# Substitutions at the interface of a nanobody with a UPF0102 protein

## The starting design

The starting design is a 121-residue nanobody that meets its target, the UPF0102 protein SAMN02745129_3518 from Pseudomonadota, with all three complementarity-determining regions (CDRs) and part of its framework. Every structure and binding outcome here comes from computation, and none from measurement.

Target sequence: MTRARGDWAEQRACDFLQAQGLTPLARNVHCRFGEVDLVMQASNQLVFVEVKYRRSGGFGGASAAVTPAKQQKLRLAAQWYLQQHGWEDRPCRFDVVAMTGEHIDWIENAF

Starting nanobody sequence: EVQLVESGGGTVQPGGSLRLSCEVSGTIDNIQTMGWDRQAPGKQRELVATILKSGALYYADSVKGRFAISRDKDKNTVYLEMNNLKPEDTAVYYCDVEQKDRETGELTESWGQGTQVTVSS

In silico complex, binder last:
């Protein structure tokens, strides 16, 4: 996926989540050992979002699946983000926004 | 400022073990992560292992199950235990810290001078 295509998917996921009442806090959070596509806020809870995009595929139900290795990298990047902001004590969760063509599947508490 | 002094490098045969140490002194209360990088001749420097302030651990895929990072907060020392060493582990190993400036919030990285690890038959 090219950078322009990835930026498009992340923006569309962000817009979708905003329409659901979430507030964007950060995008493309990177550290040396992982990354988080979107950081959103739902009331008092921080929501770390993995954005997945496919035009089509044989992994329909599995399109929202995040491998254990990716889950660990996302958890580490989230912990790093919390440290930077002094937010270690805030409740958080991990969501997936899986996009297949024009369809959006939002999975709360995906892992 | 921090000062980083690595030690424990050397030459070993394949399958051997080494334990690297890094003593950290100076301004240490703002350290966010501590870890180890390595750089082989002609290659880019790569992250090997990191320990977060929370105690969470990261390992590069090439070293998982063989290397172990730990720290002694009382001595401000981070260790890298390297087991089952392979020729591709040959590199200069650098202790690495990430600090947050309390006044500006800027994140910076500091490295030591490095310690050589050579794995050869």
């Amino acid at each position: 996926m090219t950078r322009a295509r990835g930026d498009w998917a992340e923006q569309r996921a962000c817009d979708f989540l905003q329409a659901q009442g979430l507030t964007p806090l950060a995008r493309n959070v990177h550290c040396r050992f992982g990354e988080v596509d979107l950081v959103m806020q739902a009331s008092n809870q921080l929501v770390f979002v993995e954005v997945k995009y496919r035009r089509s595929g044989g992994f329909g139900g599995a399109s929202a699946a995040v491998t254990p290795a990716k889950q660990q990298k996302l958890r580490l990047a989230a912990q790093w983000y919390l440290q930077q902001h002094g937010w270690e004590d805030r409740p958080c969760r991990f969501d997936v926004v899986a996009m297949t063509g024009e369809h959006i599947d939002w999975i709360e508490n995906a892992f | 400022e921090v000062q980083l002094v690595e030690s424990g490098g050397g030459t070993v045969q394949p399958g051997g073990s080494l334990r690297l140490s890094c003593e950290v002194s100076g301004t240490i209360d703002n350290i966010q992560t501590m870890g180890w990088d390595r750089q082989a001749p002609g290659k880019q420097r790569e992250l090997v292992a990191t320990i977060l302030k929370s105690g969470a651990l990261y390992y590069a895929d090439s070293v998982k199950g063989r290397f172990a990072i730990s720290r002694d907060k009382d001595k401000n020392t981070v260790y890298l235990e390297m087991n089952n060493l392979k020729p591709e582990d040959t590199a200069v190993y650098y202790c690495d810290v990430e600090q947050k400036d309390r006044e500006t919030g800027e994140l910076t990285e500091s490295w030591g001078q490095g310690t050589q690890v050579t794995v050869s038959s």

Numbering is sequential along each chain and follows no antibody scheme. In the binder's CDR2, Leu52 lies against target Phe33, Gln79, Trp80 and Gln83, and Tyr58 against target Phe33 and Leu76. Binder Gln32, Lys53, Ser54, Glu98 and Lys100 form hydrogen bonds along the target helix bearing Gln79 to Gln84. Target Arg32, in a loop, forms salt bridges with binder Asp37, Asp96 and Glu109.

All substitutions are in the binder. Each trial is compared with the parent sequence, the best design up to that point, which is kept unless a new parent is named.

## Contacts around target Trp80 and Gln83

Trial 1 changes lysine 53 to leucine and glutamate 98 to leucine. The Lys53 backbone hydrogen-bonds to target Gln83, while Glu98 both touches and hydrogen-bonds to target Trp80. Predicted affinity falls. The variant cannot be placed reliably on the target. Leucine cannot supply glutamate's side-chain hydrogen bond, which may contribute.

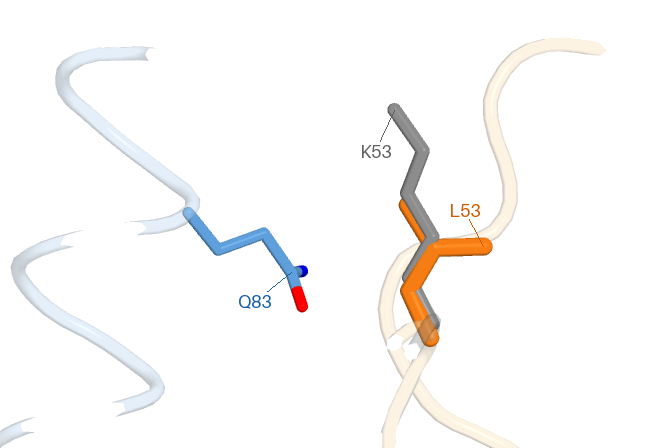
Lysine 53 to leucine near target Gln83, with the old side chain in gray, the new one in orange and the target in blue. Throughout, dashed lines are the polar contacts of just the one model drawn; only those that persist from model to model count as bonds in the text.

Trial 2 changes leucine 52 to valine and leucine 57 to phenylalanine. Leu52 sits among target Phe33, Gln79, Trp80 and Gln83, whereas Leu57 only grazes target Gln72 and Leu76. The pair is predicted to diminish binding greatly, and no dependable pose emerges. Valine may be too short to span the leucine's site, or the new ring may fit poorly.

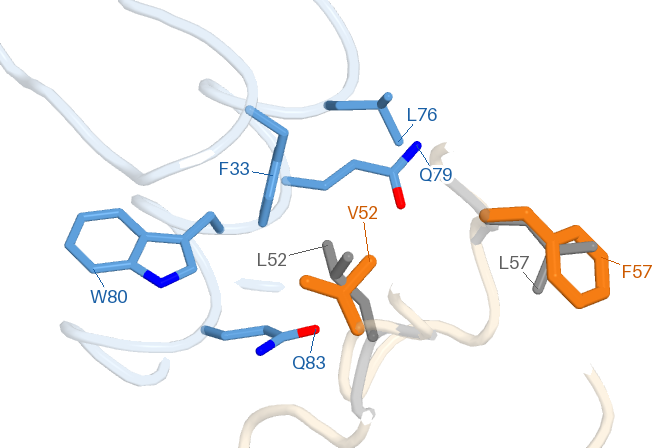
Leucine 52 to valine and leucine 57 to phenylalanine, overlaid on the parent pose beside target Phe33, Leu76 and Trp80.

Trial 3 changes glutamine 32 to histidine and lysine 100 to serine. The backbone of binder Gln32 hydrogen-bonds to target Gln83, and Lys100 to the backbone of target Gln84. Predicted affinity is essentially unchanged. His32 rests against target Trp80, Gln83 and Gln84 and adds hydrogen bonds to the helix backbone. Ser100 makes no lasting contact, however, and binder Glu98 loses its packing against target Trp80, so gains and losses may cancel.

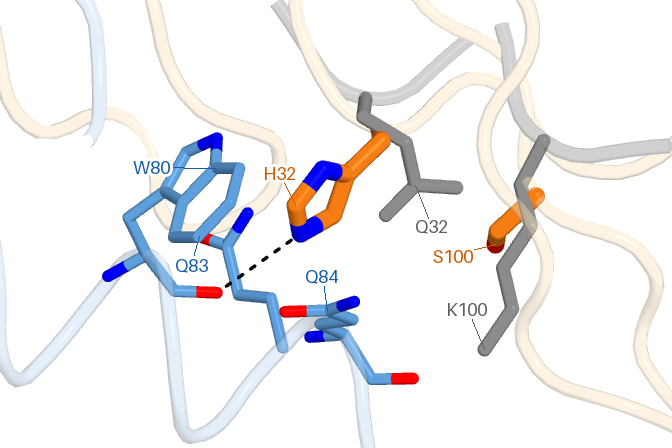
Glutamine 32 to histidine and lysine 100 to serine, with target Trp80, Gln83 and Gln84.

Trial 4 changes lysine 53 to arginine and glutamine 99 to arginine. Lys53 engages target Gln83 through its backbone, and Gln99 has no persistent partner. Predicted affinity rises, and the variant becomes the parent sequence. Arg53 keeps the backbone bond, lies along target Gln83, hydrogen-bonds to that residue's backbone and forms a salt bridge with target Glu88. Binder Gln32 and Thr33 also gain packing against target Gln84 and Phe33, respectively. Because Arg99 still lacks a steady contact, the reach and hydrogen-bonding capacity of Arg53 are the likelier cause, although neither substitution is tested alone.

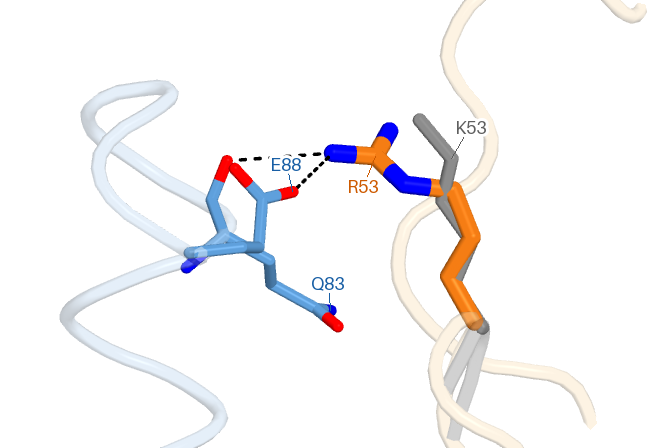
Lysine 53 to arginine, with target Gln83 and Glu88.

## CDR2 and the flanking CDR3 contacts

Trial 5 changes leucine 52 to threonine and leucine 57 to tyrosine. In this parent, Leu52 contacts target Phe33, Gln79 and Trp80, and Leu57 skims target Gln72 and Leu76. Predicted affinity falls sharply, and the binder's placement becomes uncertain. A small polar side chain probably suits the target's aromatic rings poorly, though Tyr57 may share responsibility.

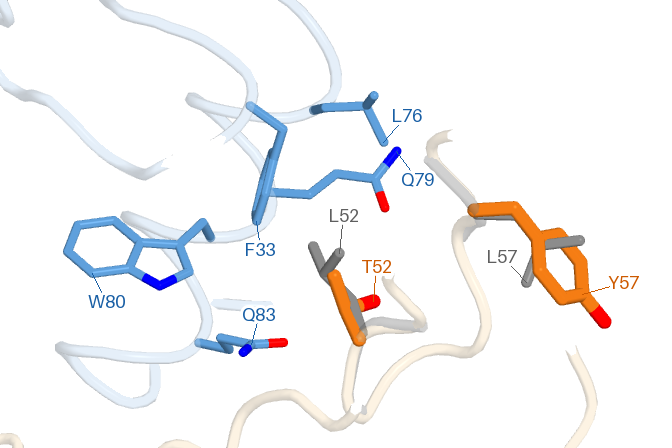
Leucine 52 to threonine and leucine 57 to tyrosine, overlaid on the parent pose beside target Phe33, Leu76 and Trp80.

Trial 6 changes arginine 53 to tryptophan and tyrosine 58 to isoleucine. Arg53 engages target Gln83 and Glu88, and Tyr58 covers target Phe33 and Leu76. These substitutions are predicted to diminish binding severely. No reliable complex is obtained, but tryptophan cannot form the salt bridge and isoleucine lacks tyrosine's flat ring, so either could contribute.

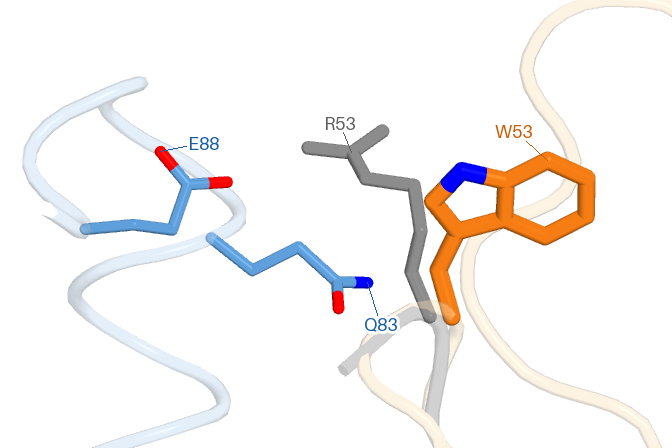
Arginine 53 to tryptophan, with target Gln83 and Glu88.

Trial 7 changes serine 54 to histidine and lysine 100 to tyrosine. Ser54 hydrogen-bonds to target Gln79, and Lys100 to the backbone of target Gln84. Predicted affinity falls steeply, leaving no trustworthy pose. One or both rings may be too bulky for these positions beside the helix.

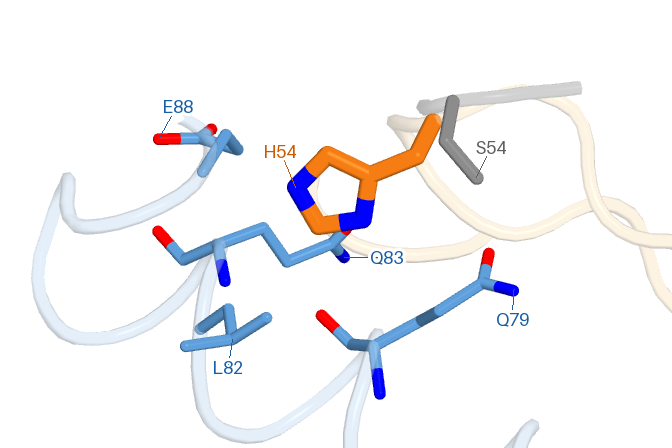
Serine 54 to histidine, overlaid on the parent pose beside target Gln79, Leu82, Gln83 and Glu88.

Trial 8 changes leucine 57 to isoleucine and glutamate 109 to asparagine. Leu57 brushes target Gln72 and Leu76, and Glu109 forms a salt bridge with target Arg32. The pair is predicted to boost binding, and both substitutions enter the parent sequence. Ile57 makes the same marginal contacts, while Asn109 gives up the salt bridge and scarcely reaches target Arg32. The contacts do not explain the gain, although binder Asp37 and Asp96 may suffice to balance that arginine's charge.

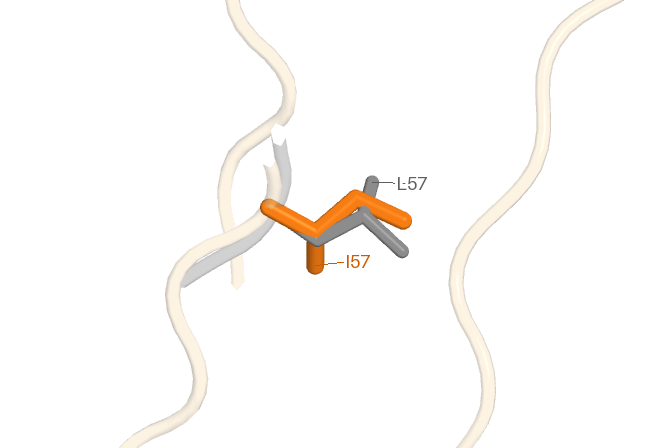
Leucine 57 to isoleucine, with no target residue close enough to be drawn.

Trial 9 changes leucine 52 to tryptophan and isoleucine 57 to threonine. Leu52 rests on target Phe33, Gln79 and Trp80, and Ile57 lies at the fringe of target Gln72 and Leu76. A large fall in predicted affinity follows, with no well-defined pose. Tryptophan may overfill the site, which would suggest that shape matters here as well as hydrophobicity, but the effect of Thr57 cannot be separated.

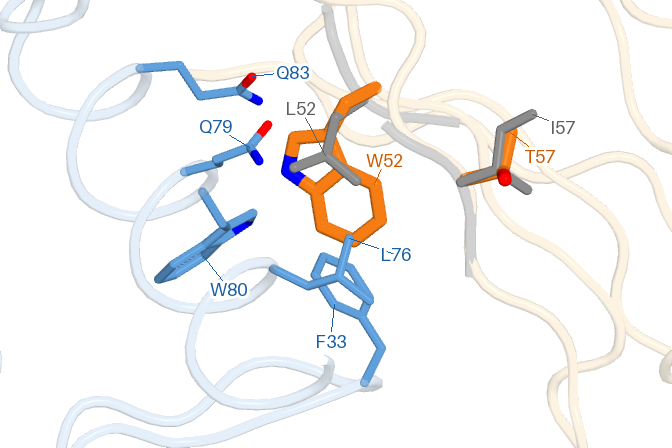
Leucine 52 to tryptophan and isoleucine 57 to threonine, overlaid on the parent pose beside target Phe33, Leu76 and Trp80.

Trial 10 changes serine 54 to threonine and alanine 56 to proline. Ser54 hydrogen-bonds to target Gln79, and Ala56 lightly touches target Leu76 and Gln79. Predicted affinity rises, making this variant the parent sequence. Thr54 hydrogen-bonds to target Gln79 and Gln83 and packs against both and against Glu88, while Pro56 settles onto target Gln79. Binder Leu52 regains contact with target Gln83. Target Gln84 gains a hydrogen bond from binder Lys100 but loses its packing with binder Leu107. Threonine plausibly helps by adding a methyl group while keeping the hydroxyl, and proline may stiffen the loop.

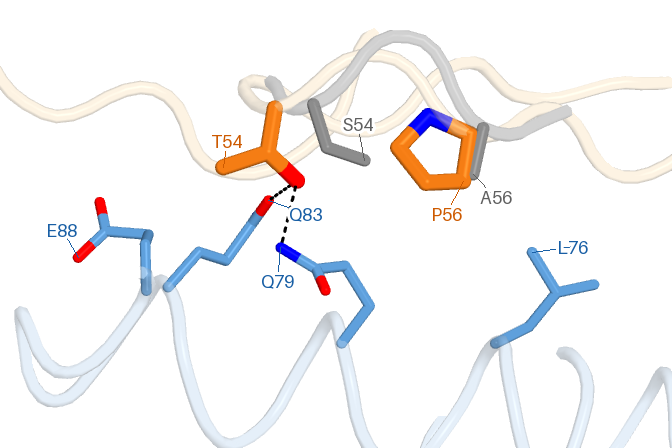
Serine 54 to threonine and alanine 56 to proline, with target Leu76, Gln79, Gln83 and Glu88.

## Target Glu88 and the Phe33–Leu76 patch

Trial 11 changes arginine 53 to asparagine and leucine 107 to isoleucine. Arg53 spans target Gln83 and Glu88, and Leu107 leans on target Trp80. The substitutions are predicted to diminish binding. Ile107 touches target Trp80 and Gln84, but Asn53 retains only the backbone bond to target Gln83. Binder Leu52 loses its packing with target Gln83, and binder Thr54 and Lys100 lose hydrogen bonds to target Gln79 and Gln84, respectively. The short, neutral asparagine is the more likely cause.

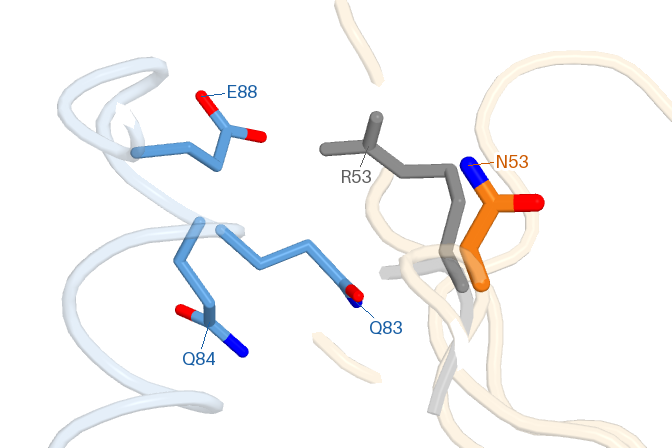
Arginine 53 to asparagine, with target Gln83, Gln84 and Glu88.

Trial 12 changes arginine 53 to glycine and tyrosine 58 to phenylalanine. The arginine contacts target Gln83 and Glu88, and the tyrosine target Phe33 and Leu76. Predicted affinity falls greatly. Phe58 keeps the ring's partners, whereas Gly53 keeps only the backbone bond, and binder Leu52 and Lys100 again lose contacts. This points toward the missing arginine, and perhaps a looser loop, without excluding a role for the tyrosine hydroxyl.

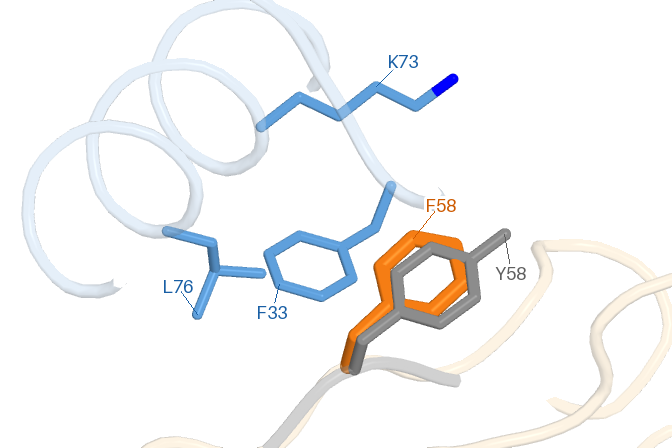
Tyrosine 58 to phenylalanine, with target Phe33, Lys73 and Leu76.

Trial 13 changes tyrosine 58 to glutamine and lysine 100 to arginine. Tyr58 lies over target Phe33 and Leu76, and Lys100 hydrogen-bonds to both the side chain and the backbone of target Gln84. The combination is predicted to diminish binding sharply. Gln58 touches the same residues, but probably complements their nonpolar surface less well than a ring. Arg100 loses the bond to the target backbone and binder Thr54 its bond to target Gln79. A new hydrogen bond from binder Gln32 to target Gln84 apparently does not compensate.

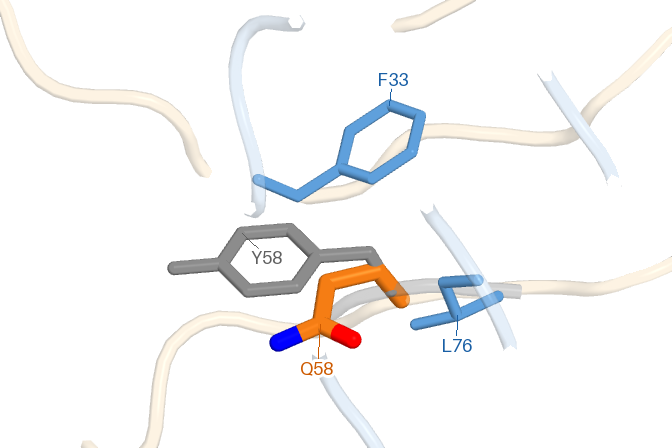
Tyrosine 58 to glutamine, with target Phe33 and Leu76.

## The margins along the target helix

Trial 14 changes proline 56 to lysine and isoleucine 57 to tyrosine. Pro56 sits against target Gln79, and Ile57 has only glancing contact with target Gln72 and Leu76. Predicted affinity falls steeply, and the complex is poorly defined. Losing proline's constraint may unsettle CDR2. Aromatic residues at position 57 also accompany large falls in trials 2 and 5, though never alone.

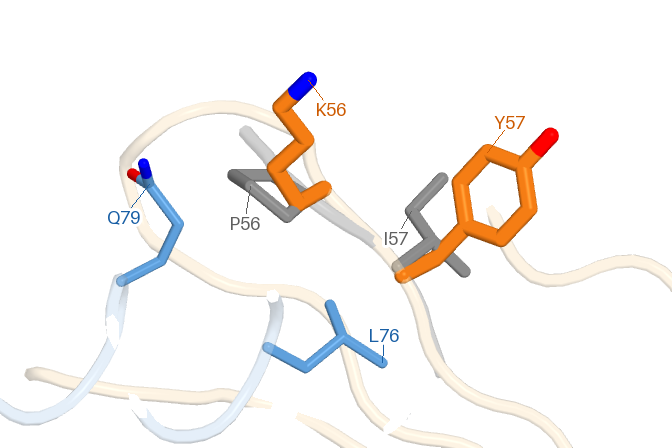
Proline 56 to lysine and isoleucine 57 to tyrosine, with target Leu76 and Gln79.

Trial 15 changes lysine 100 to glutamine and leucine 107 to valine. Lys100 hydrogen-bonds to target Gln84, and Leu107 contacts target Trp80. Predicted affinity stays about level. Gln100 rests against target Gln84 without the hydrogen bonds, and Val107 only just reaches target Trp80 and Gln84. These CDR3 contacts therefore seem to contribute modestly.

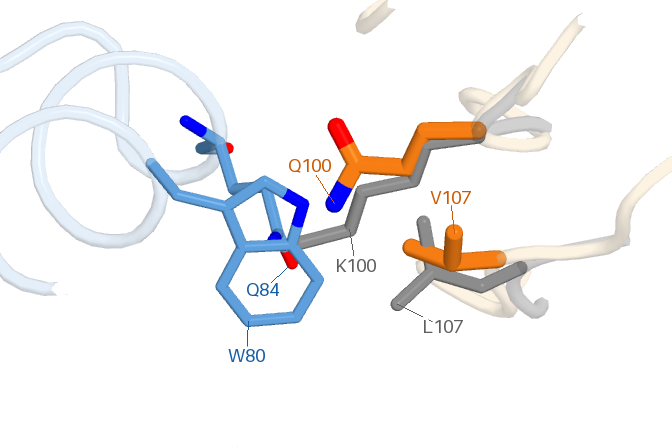
Lysine 100 to glutamine and leucine 107 to valine, with target Trp80 and Gln84.

## The nonpolar center and its neighbors

Trial 16 changes glutamine 32 to alanine and leucine 52 to glutamine. Binder Gln32 hydrogen-bonds to target Gln83 and Gln84, and Leu52 nestles among target Phe33, Gln79, Trp80 and Gln83. The pair is predicted to diminish binding greatly, and no credible pose is found. An amide beside the aromatic rings and the loss of side-chain hydrogen bonds from CDR1 are both plausible causes.

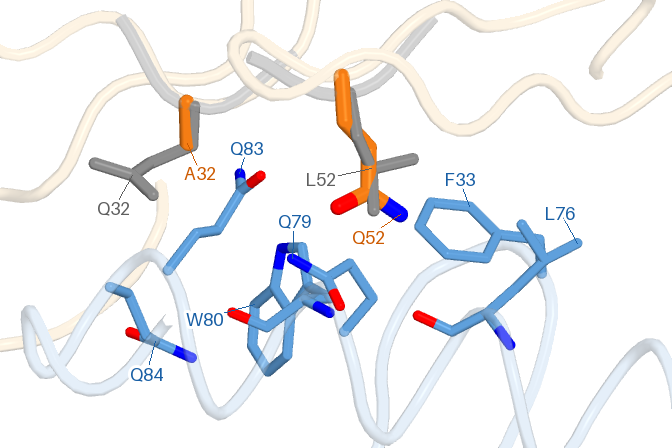
Leucine 52 to glutamine and glutamine 32 to alanine, overlaid on the parent pose beside target Phe33, Trp80, Gln83 and Gln84.

Trial 17 changes leucine 52 to isoleucine and tyrosine 58 to threonine. Both original residues touch target Phe33, with Leu52 also reaching target Gln79, Trp80 and Gln83, and Tyr58 target Leu76. Predicted affinity falls sharply, and the new contacts cannot be assigned. Isoleucine branches nearer the backbone than leucine and threonine is much smaller than tyrosine, so packing around target Phe33 may suffer at both positions.

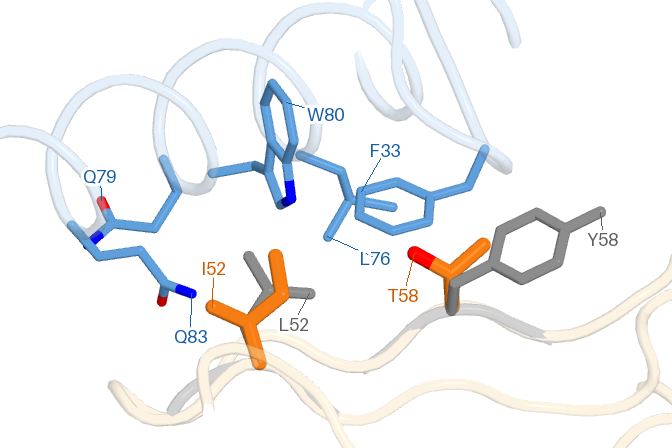
Leucine 52 to isoleucine and tyrosine 58 to threonine, overlaid on the parent pose beside target Phe33, Leu76 and Trp80.

Trial 18 changes proline 56 to isoleucine and tyrosine 58 to histidine. Pro56 meets target Gln79, and Tyr58 target Phe33 and Leu76. The result is a large fall in predicted affinity, without a settled pose. Histidine's smaller, more polar ring may suit this patch poorly, and the loop may also lose rigidity.

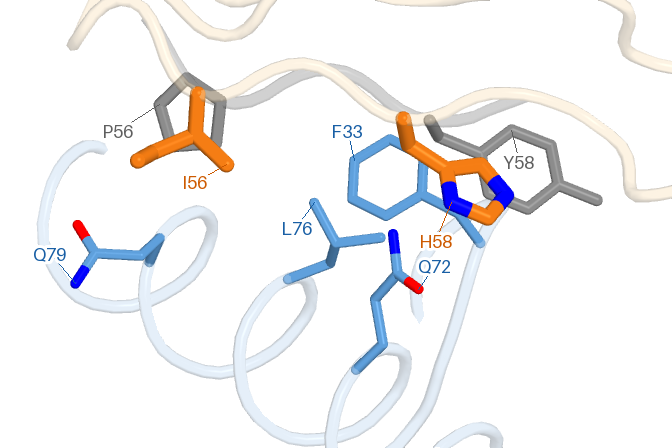
Tyrosine 58 to histidine and proline 56 to isoleucine, with target Phe33, Gln72, Leu76 and Gln79.

Trial 19 changes arginine 53 to methionine and tyrosine 58 to valine. Arg53 engages target Gln83 and Glu88, and Tyr58 target Phe33 and Leu76. Together they are predicted to diminish binding severely. Met53 retains only the backbone bond, suggesting that length without charge cannot reproduce arginine's contacts. Val58 keeps tyrosine's partners but probably covers them less fully. Binder Leu52 also loses its packing with target Gln83, and binder Lys100 its bond to the side chain of target Gln84.

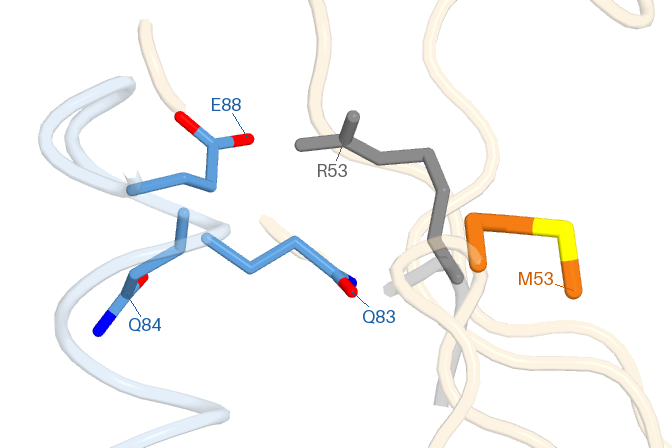
Arginine 53 to methionine, with target Gln83, Gln84 and Glu88.

## The interface as a whole

The best design is the variant from trial 10. It carries lysine 53 to arginine, serine 54 to threonine, alanine 56 to proline, leucine 57 to isoleucine, glutamine 99 to arginine and glutamate 109 to asparagine. Its predicted affinity is far above that of the starting design, and its interface is modelled with moderate confidence.

Final nanobody sequence: EVQLVESGGGTVQPGGSLRLSCEVSGTIDNIQTMGWDRQAPGKQRELVATILRTGPIYYADSVKGRFAISRDKDKNTVYLEMNNLKPEDTAVYYCDVERKDRETGELTNSWGQGTQVTVSS

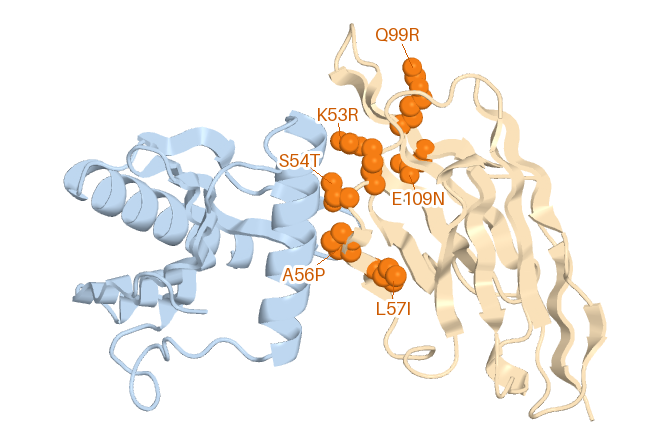
The whole final complex, with the target in pale blue, the binder in pale orange and side chains that differ from the start as orange spheres.

Because every trial pairs two substitutions, preferences at single positions are inferences. The predictions favor an interface carried by the binder's CDR2, with leucine at 52 against target Phe33 and Trp80, and tyrosine at 58 over target Phe33 and Leu76. They also favor arginine at 53 to reach target Gln83 and Glu88, a small hydroxyl-bearing threonine at 54, and proline at 56 beside target Gln79. In support, binder Gln32 and Glu98 hydrogen-bond to the helix, and binder Asp37 and Asp96, which are never varied, pair with target Arg32. A further acid at binder position 109 appears unnecessary, and positions 100 and 107 tolerate some smaller side chains.

The predictions argue against changing the size, branching or polarity of binder Leu52, removing the positive charge at 53, or replacing Pro56 or Tyr58. Rings at binder positions 54, 57 and 100 appear only in variants with much lower predicted affinity.